Q: How does an antibody grip a helical surface crowded with arginines and glutamates, where burying a charge costs hydration and nonpolar patches are small? The target is a PadR-like family transcriptional regulator from Actinomycetes.

Target sequence: MYPELKRLAADGLIREQGEGPRGRRPYEITEDGLKELRQWLVVTAPDHSLRNETILRSFALWLVEPEETREFLSGELEHHRARLRGMRVLKQSLDLASPADRAALLGLEAGIRRLEAMISWAEWAIETVATWPSREEQAST

Starting antibody Fv: VH: QVQLQQSAAELARPGASVKMSCKASGYTSTDDFIHWIKQRPGQGLEWIGYIVISVGAKEYNQKFRDKTTLTADKSSSTAYMQLSSLTSEDSAVYYCARSDYYTFVPEYWGQGTLVTVSA VL: QAVVTQESALTTSPGETVTLTCRSSTGSVIRSSSVNWVQEKPDHLFTGLIGGTKNRFPGVPARFSGSLIGDKAALTITGAQTEDEAIYFCALEVYDTLVFGGGTKLTVL

Here is the predicted structure of the unmutated complex.
Amino acid sequence: MYPELKRLAADGLIREQGEGPRGRRPYEITEDGLKELRQWLVVTAPDHSLRNETILRSFALWLVEPEETREFLSGELEHHRARLRGMRVLKQSLDLASPADRAALLGLEAGIRRLEAMISWAEWAIETVATWPSREEQAST
Amino acid sequence: QVQLQQSAAELARPGASVKMSCKASGYTSTDDFIHWIKQRPGQGLEWIGYIVISVGAKEYNQKFRDKTTLTADKSSSTAYMQLSSLTSEDSAVYYCARSDYYTFVPEYWGQGTLVTVSA
Amino acid sequence: QAVVTQESALTTSPGETVTLTCRSSTGSVIRSSSVNWVQEKPDHLFTGLIGGTKNRFPGVPARFSGSLIGDKAALTITGAQTEDEAIYFCALEVYDTLVFGGGTKLTVL
């Protein structure tokens, strides 16, 4: 028995559907569970905290050689391009007659636009870092 | 072993259309990219575009957008390319090639389909 | 649109190290792009060698390596073999498109 399922059932958010095969007890969402889901979906404020390790690292990149920074940025650029390709393929596969697929388009488009912005930033950063002096050149000034 | 089997050579007149096929077999993901590439005799390679067989997602090199139509049949794991309004400039060998979405590089190539356009 | 330039021909000998280069007419683009290498052997036999500028595909001999040298991408064959006689194309990946170079004919004598 999953303790989380018992807790949700005790709270009236899910209920057992009677006996399943081999003594399993399937659950379904209740009216109260669906009401809580609606509350969370559109009323409860999302967690707006921003976490981006790539950007956090960028504040310390002055501690390494410009070529090391470029290699890191090139790896990030490659990663984001691959993810963007996958999201664009998925976007083309959506059936917009489906309500679920229409809703999925909202999240997918946000991801696409976020990746496009990160790619644009990385391209700019690579070219910007190409103008930086090496640590040897810095030491001579 | 991934294999791409392309359809037989085509002989066509100017103004006609031809449709060629690329059948994928062996170990593969249906989410892989099938690229199409043109090679004229004694010349380099031109990328035409890609299609993803499983979902029909596609993109074209803008140069070929009005010349080519990419389609796929998921049940037979086959990609198709149609060339329209043929001219002598379309006489070439046309390859299909497979890549995954991560590298986007054609790794496995078909044997090519020769298209000859003559009056 | 970018133009991708390669040497037209190179000659080497078995056991020698040879480097093929690939550059773009918009030179800075090579630093932020993935550069790929494809081999054409006789009878139109094409095989991918390198993706992502430096990543060998499975089954590609270790003597093939890819790198970035300044504003050029490079394919290096360390210890060339007679079966390496082929035409080598680089391809520049730009925003989910590919631009091929003209190809380098490598002769191994």

A: It can pair the charges or pack against the hydrocarbon stems beneath them. Every structure and binding effect here is computed rather than measured, and numbering runs sequentially along each chain.

At the start, target Arg85 lies against heavy Phe33 and Phe104 and forms salt bridges with light Glu93 and Asp96. Heavy Val52, Val55 and Ala57 cover the patch around target Val89, Gln92 and Ser93. Light Arg31 and Lys54 pair with target Glu127 and Glu71, respectively.

Q: What happens with asparagine in place of light Glu93, in CDR-L3?

A: Predicted affinity rises, and this design becomes the parent, the one on which further mutations are made. The salt bridge to target Arg85 gives way to a glancing contact. Heavy Tyr101 also leaves target Ala82, and light Asp96 loses its bridge to target Arg88. Lost contacts do not explain a gain, though a neutral amide may be cheaper to bury while light Asp96 still pairs with target Arg85.

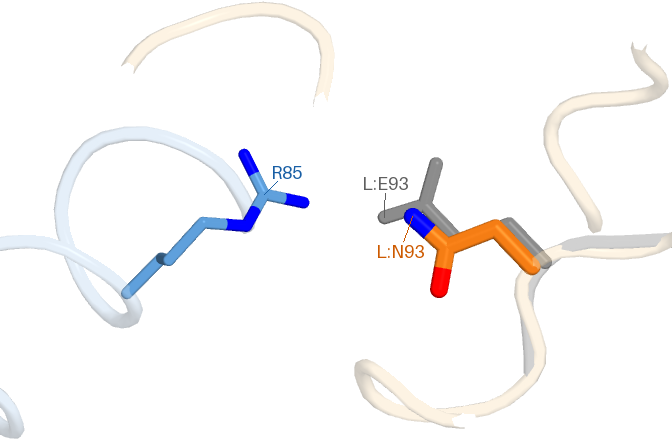
Asparagine in place of light Glu93 near target Arg85, with the old side chain gray, the new one orange and the target residue blue. In every panel, a dashed line is a polar contact in that particular model; the text goes by what most predictions agree on, which may be fewer bonds.

Q: What about serine in place of heavy Thr28, tryptophan in place of heavy Phe33, leucine in place of heavy Phe104 and glutamate back in place of light Asn93?

A: Predicted affinity falls, so the parent stays. Both phenylalanines rest against target Arg85 in the parent, while heavy Thr28 has no lasting contact. The new design cannot be placed reliably on the target, so disruption around that arginine is only an inference.

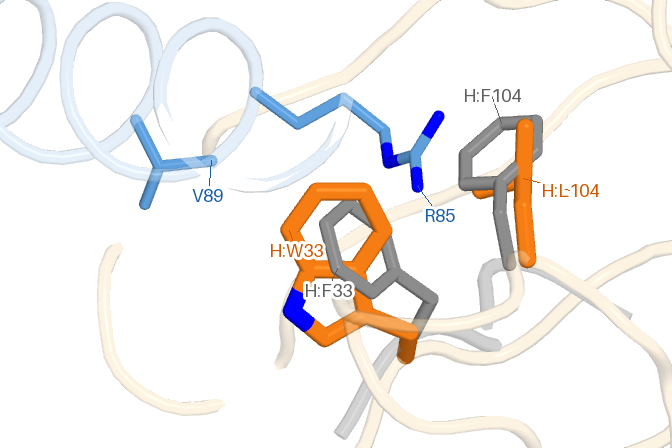
Tryptophan in place of heavy Phe33 and leucine in place of heavy Phe104, with target Arg85 and Val89.

Q: And leucine in place of heavy Phe104 alone?

A: That is enough for predicted affinity to fall. The CDR-H3 ring lies against target Arg85, and without it no dependable binding arrangement emerges. Leucine is also hydrophobic, so the arginine probably needs the broad, flat face of an aromatic ring.

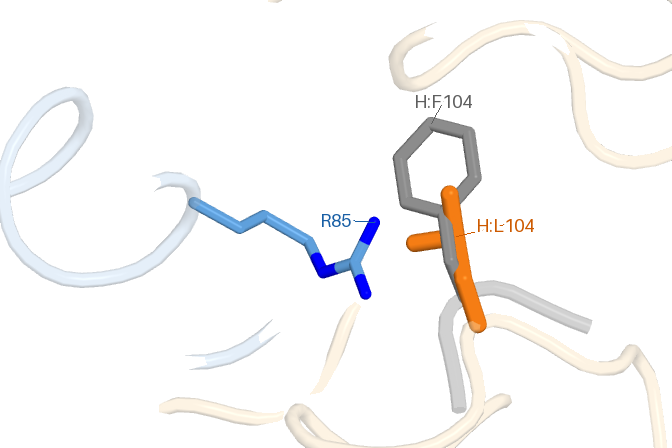
Leucine in place of heavy Phe104, beside target Arg85.

Q: Suppose that leucine comes with methionine in place of heavy Phe33, lysine in place of heavy Tyr102 and alanine in place of light Tyr95?

A: Again predicted affinity falls. Four aromatic residues disappear that in the parent contact target Ala82, Arg85, Val89 and Glu123. The new geometry is uncertain, and since the leucine is harmful alone, the other mutations cannot be judged.

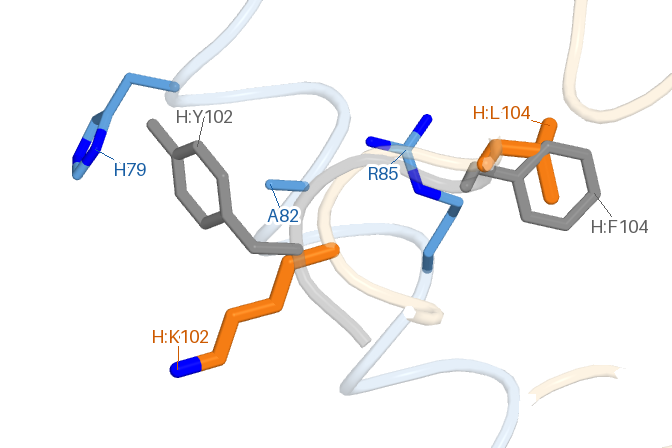
Lysine in place of heavy Tyr102 and leucine in place of heavy Phe104, with target His79, Ala82 and Arg85.

Q: What does glutamine in place of heavy Tyr101 do?

A: Predicted affinity holds about level, and the parent is kept. Packing against target Gly86 is exchanged for a backbone hydrogen bond to target Arg85. This CDR-H3 ring appears dispensable, unlike heavy Phe104.

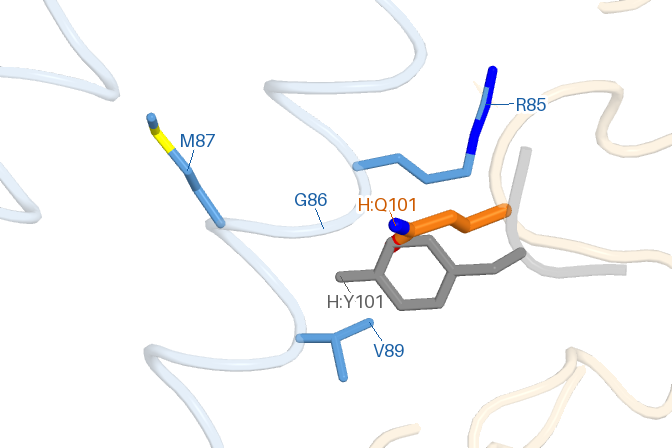
Glutamine in place of heavy Tyr101, with target Arg85, Gly86, Met87 and Val89.

Q: How about alanine in place of heavy Val55, serine in place of heavy Thr103, aspartate in place of light Ser28 and valine in place of light Ser32?

A: There is little change in predicted affinity, and none is carried forward. The new valine packs against target Glu123, Ile126 and Glu127, and heavy Tyr101 regains target Ala82. However, the aspartate puts a like charge near target Glu127, and the smaller heavy side chains loosen contact with target Ser93 and Arg85. Gains and losses may cancel.

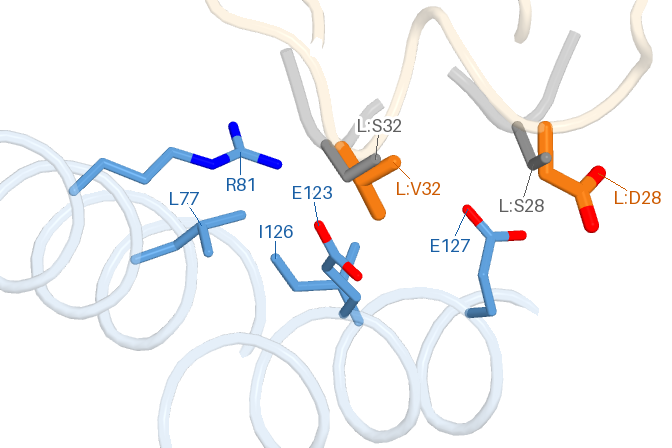
Valine in place of light Ser32 and aspartate in place of light Ser28, with target Arg81, Glu123, Ile126 and Glu127.

Q: What comes of threonine in place of light Gly52?

A: Predicted affinity is essentially unchanged, so glycine stays. This CDR-L2 position has no steady contact in the parent, and threonine only grazes target Glu78, apparently too little to matter.

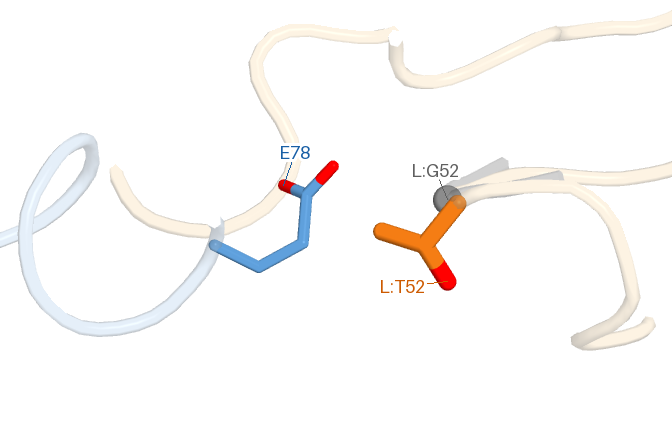
Threonine in place of light Gly52, near target Glu78.

Q: Take leucine in place of both heavy Phe104 and Val105, tyrosine in place of light Arg31 and lysine in place of light Tyr95. What then?

A: This design's predicted affinity falls. It gives up the ring against target Arg85, the arginine paired with target Glu127 and the tyrosine bonded to target Glu123; heavy Val105 has no regular partner. No trustworthy structure shows what replaces these contacts, and losing heavy Phe104 could suffice to explain the result.

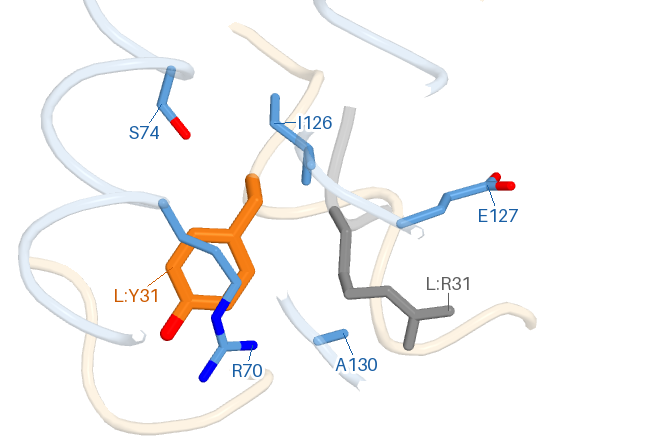
Tyrosine in place of light Arg31, with target Arg70, Ser74, Ile126 and Glu127.

Q: And serine in place of heavy Phe33, leucine in place of heavy Val52, alanine in place of heavy Phe104 and arginine in place of light Ser28?

A: Predicted affinity falls sharply. In the parent, heavy Val52 brushes target Val89 and light Ser28 meets target Glu127. The likelier trouble is shrinking both rings around target Arg85 to very small side chains, although the modelled complex is too uncertain to confirm that.

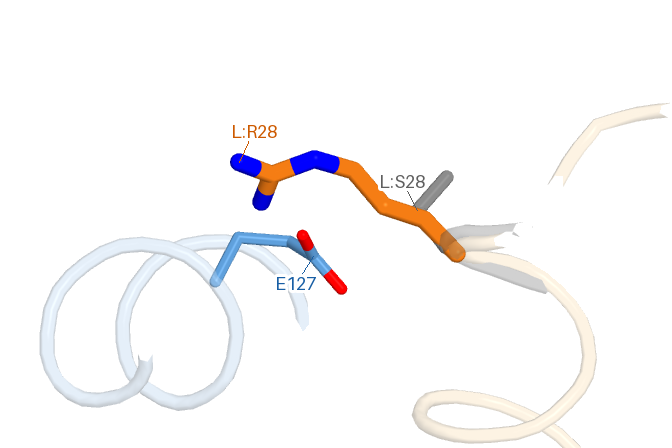
Arginine in place of light Ser28, overlaid on the parent's pose near target Glu127.

Q: What about leucine in place of heavy Phe104 with, on the light chain, glutamine in place of Arg31, threonine in place of Ser33 and glutamate in place of Asn93?

A: The fall in predicted affinity is large. Besides losing the ring, the design removes the charge that pairs with target Glu127, alters a marginal contact with target Arg81 and undoes the favorable asparagine. Its placement is unresolved, but it fares worse than the leucine alone, suggesting that penalties accumulate.

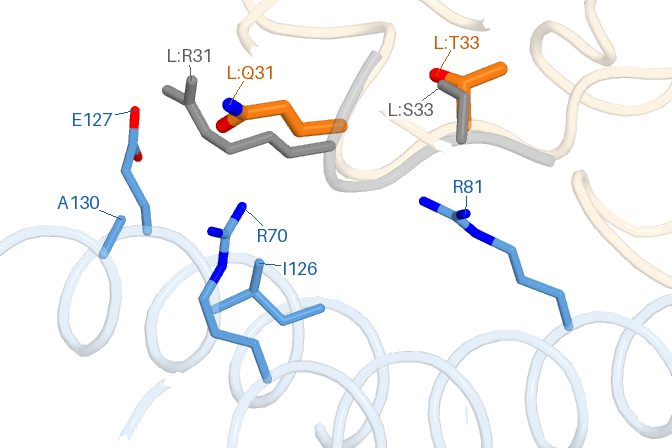
Glutamine in place of light Arg31 and threonine in place of light Ser33, with target Arg70, Arg81, Ile126 and Glu127.

Q: How does glutamate in place of light Ser34 fare?

A: Predicted affinity falls. The serine, in CDR-L1, sits just within reach of target Glu78 and Arg81. A longer, negative side chain could crowd that spot or repel target Glu78, but there is no reliable structure to tell which.

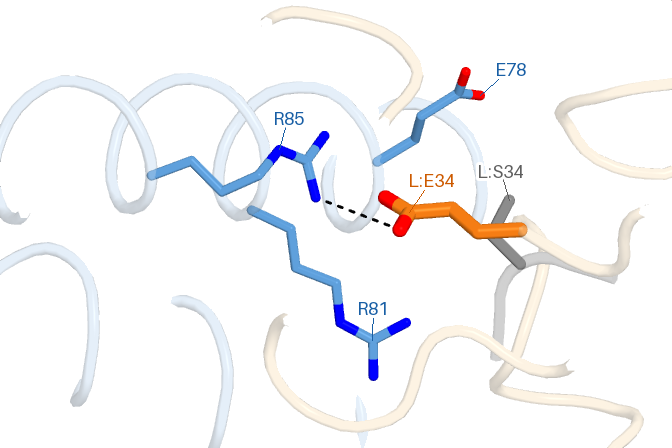
Glutamate in place of light Ser34, with target Glu78, Arg81 and Arg85.

Q: And arginine in place of heavy Tyr101?

A: Predicted affinity hardly moves, leaving the parent as it is. Like glutamine, arginine trades packing on target Gly86 for a backbone hydrogen bond to target Arg85; light Ser32 also gains contact with target Glu123. A bond through the backbone may explain why such different side chains are tolerated.

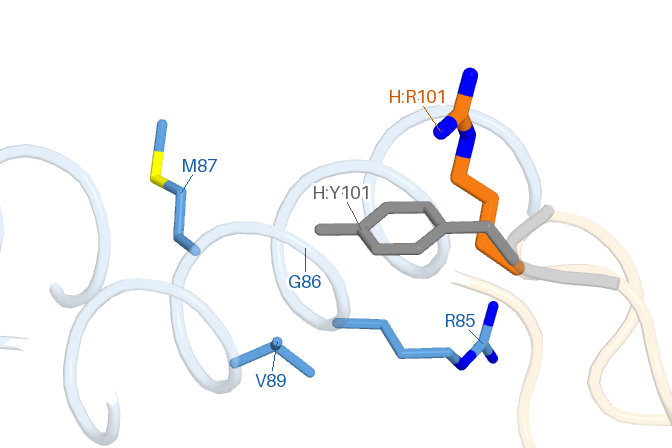
Arginine in place of heavy Tyr101, with target Arg85, Gly86, Met87 and Val89.

Q: What follows from glutamine in place of heavy Tyr101, aspartate in place of heavy Tyr102, threonine in place of light Ile30 and tyrosine in place of light Arg31?

A: Predicted affinity rises, and all four pass into the new parent. Light Tyr31 gives up the salt bridge to target Glu127 but lies across target Arg70, Glu71, Ser74 and Ile126, with a hydrogen bond to target Glu67 and a backbone one to target Ser74. Heavy Gln101 makes its backbone bond to target Arg85, heavy Asp102 keeps only faint contacts, and light Thr30 has no steady ones. Light Ser28 and Tyr95 lose their hold on target Glu127 and Glu123.

The new tyrosine's broad footprint is a plausible cause, though it is never tested alone. Its earlier appearance comes with the loss of heavy Phe104, which may mask a benefit.

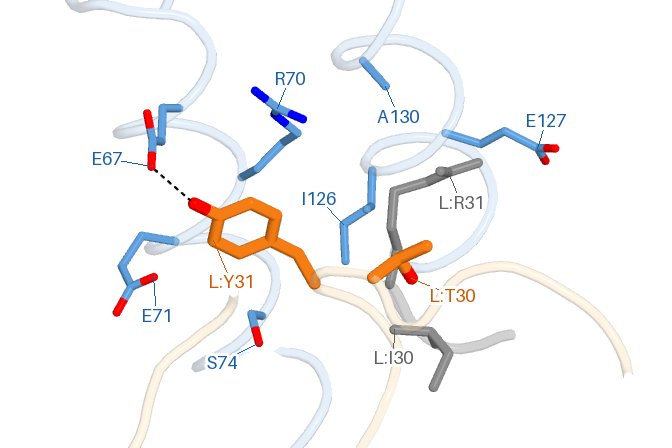
Tyrosine in place of light Arg31 and threonine in place of light Ile30, with target Glu67, Arg70, Glu71, Ser74, Ile126 and Glu127.

Q: On that parent, what about leucine in place of heavy Phe33, asparagine in place of both heavy Asp102 and light Tyr31, and proline in place of light Asp96?

A: Predicted affinity falls steeply. The design removes the broadly packed tyrosine along with two partners of target Arg85, a ring and a carboxylate. Both patches probably suffer, but without a credible bound structure or separate tests the blame cannot be divided.

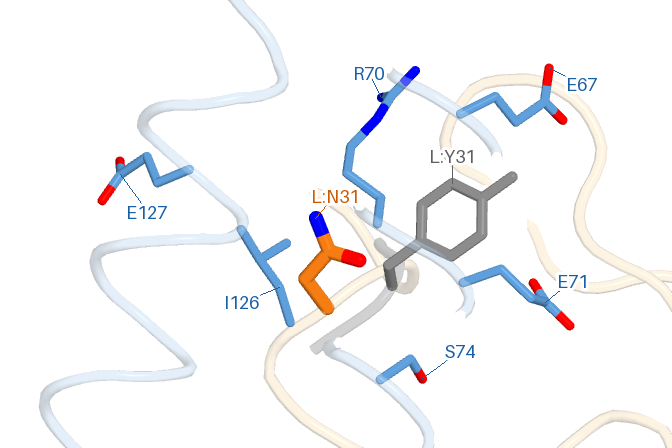
Asparagine in place of light Tyr31, overlaid on the parent's pose with target Glu67, Arg70, Glu71, Ser74 and Ile126.

Q: And isoleucine in place of both heavy Thr30 and light Thr97, asparagine in place of heavy Gln101 and lysine in place of light Tyr95?

A: Here predicted affinity rises, making this the parent. Heavy Asn101 keeps the backbone bond to target Arg85, packs against that residue and adds hydrogen bonds to the backbone of target Ala82 and Gly86. Neither isoleucine nor the lysine contacts the target steadily, and only a slight touch on target Glu123 is lost. The shorter amide seems to fit the helix better, though the gain belongs to the four mutations together.

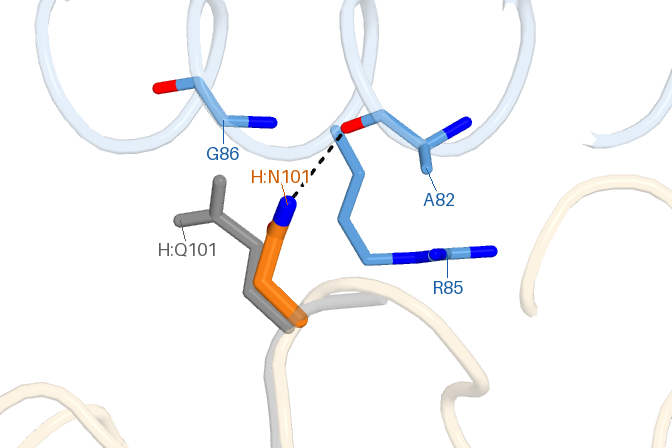
Asparagine in place of heavy Gln101, with target Ala82, Arg85 and Gly86.

Q: What of tyrosine in place of heavy Asp102, leucine in place of heavy Phe104, glutamine in place of light Tyr31 and threonine in place of light Ser33?

A: Predicted affinity falls a long way. Heavy Asp102 and light Ser33 only skim the target in the parent, so losing the rings against target Arg85 and around target Ser74 is the likelier cause. The new contacts cannot be read with confidence.

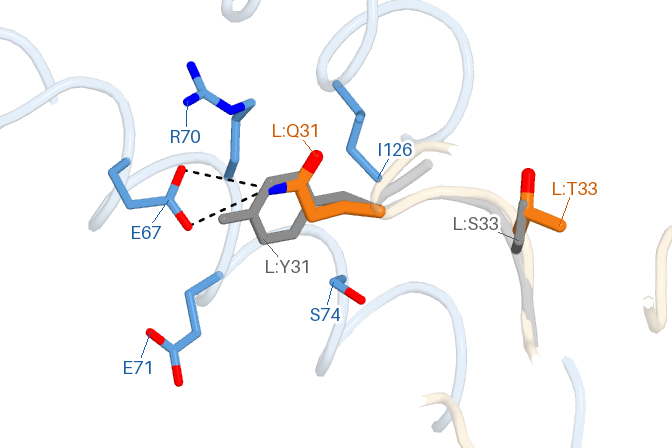
Glutamine in place of light Tyr31 and threonine in place of light Ser33, with target Glu67, Arg70, Glu71, Ser74 and Ile126.

Q: What does alanine in place of light Ser32 do?

A: Predicted affinity stays about the same, and serine is retained. The backbone hydrogen bond to target Arg81 survives, and added packing against target Ile126 brings no clear benefit.

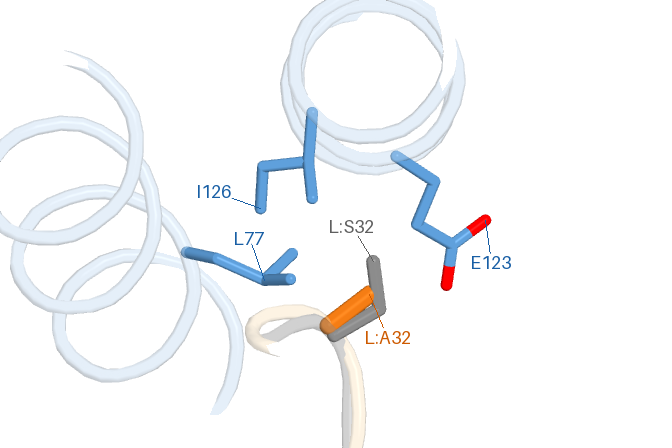
Alanine in place of light Ser32, with target Leu77, Glu123 and Ile126.

Q: Which design comes out best overall?

A: The one with heavy Ile30, Asn101 and Asp102 and light Thr30, Tyr31, Asn93, Lys95 and Ile97. Its predicted affinity is far above the starting design's, and its interface is modelled with moderate confidence.

Its sequence: VH: QVQLQQSAAELARPGASVKMSCKASGYTSIDDFIHWIKQRPGQGLEWIGYIVISVGAKEYNQKFRDKTTLTADKSSSTAYMQLSSLTSEDSAVYYCARSDNDTFVPEYWGQGTLVTVSA VL: QAVVTQESALTTSPGETVTLTCRSSTGSVTYSSSVNWVQEKPDHLFTGLIGGTKNRFPGVPARFSGSLIGDKAALTITGAQTEDEAIYFCALNVKDILVFGGGTKLTVL

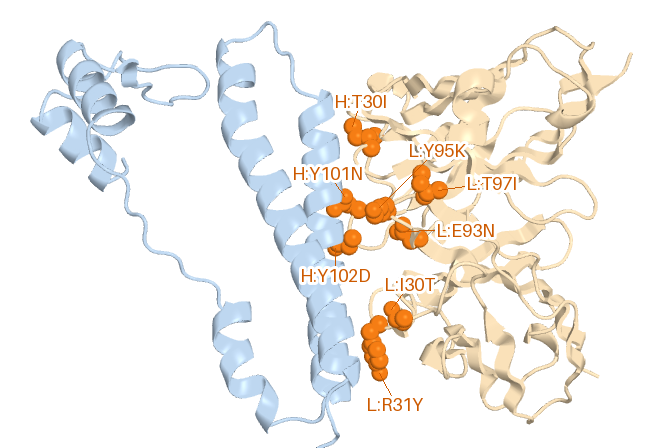
The final complex, with the target pale blue, the binder pale orange and side chains that differ from the start as orange spheres.

Q: So what does this target want from a binder?

A: The predictions favor surrounding target Arg85 with aromatic rings at heavy 33 and 104, a carboxylate at light 96 and a neutral amide at light 93. Of these, only heavy 104 and light 93 are tested singly. Combined mutations support a short amide at heavy 101 to bond with the helix backbone, and tyrosine at light 31 to cover the patch around target Ser74. Heavy CDR-H2 keeps small nonpolar side chains near target Val89, and light Lys54 pairs with target Glu71.

The predictions argue against leucine at heavy 104, glutamate at light 34 or 93, and combinations that strip rings from both patches. Extra contacts at light 32 or 52 offer little modelled gain.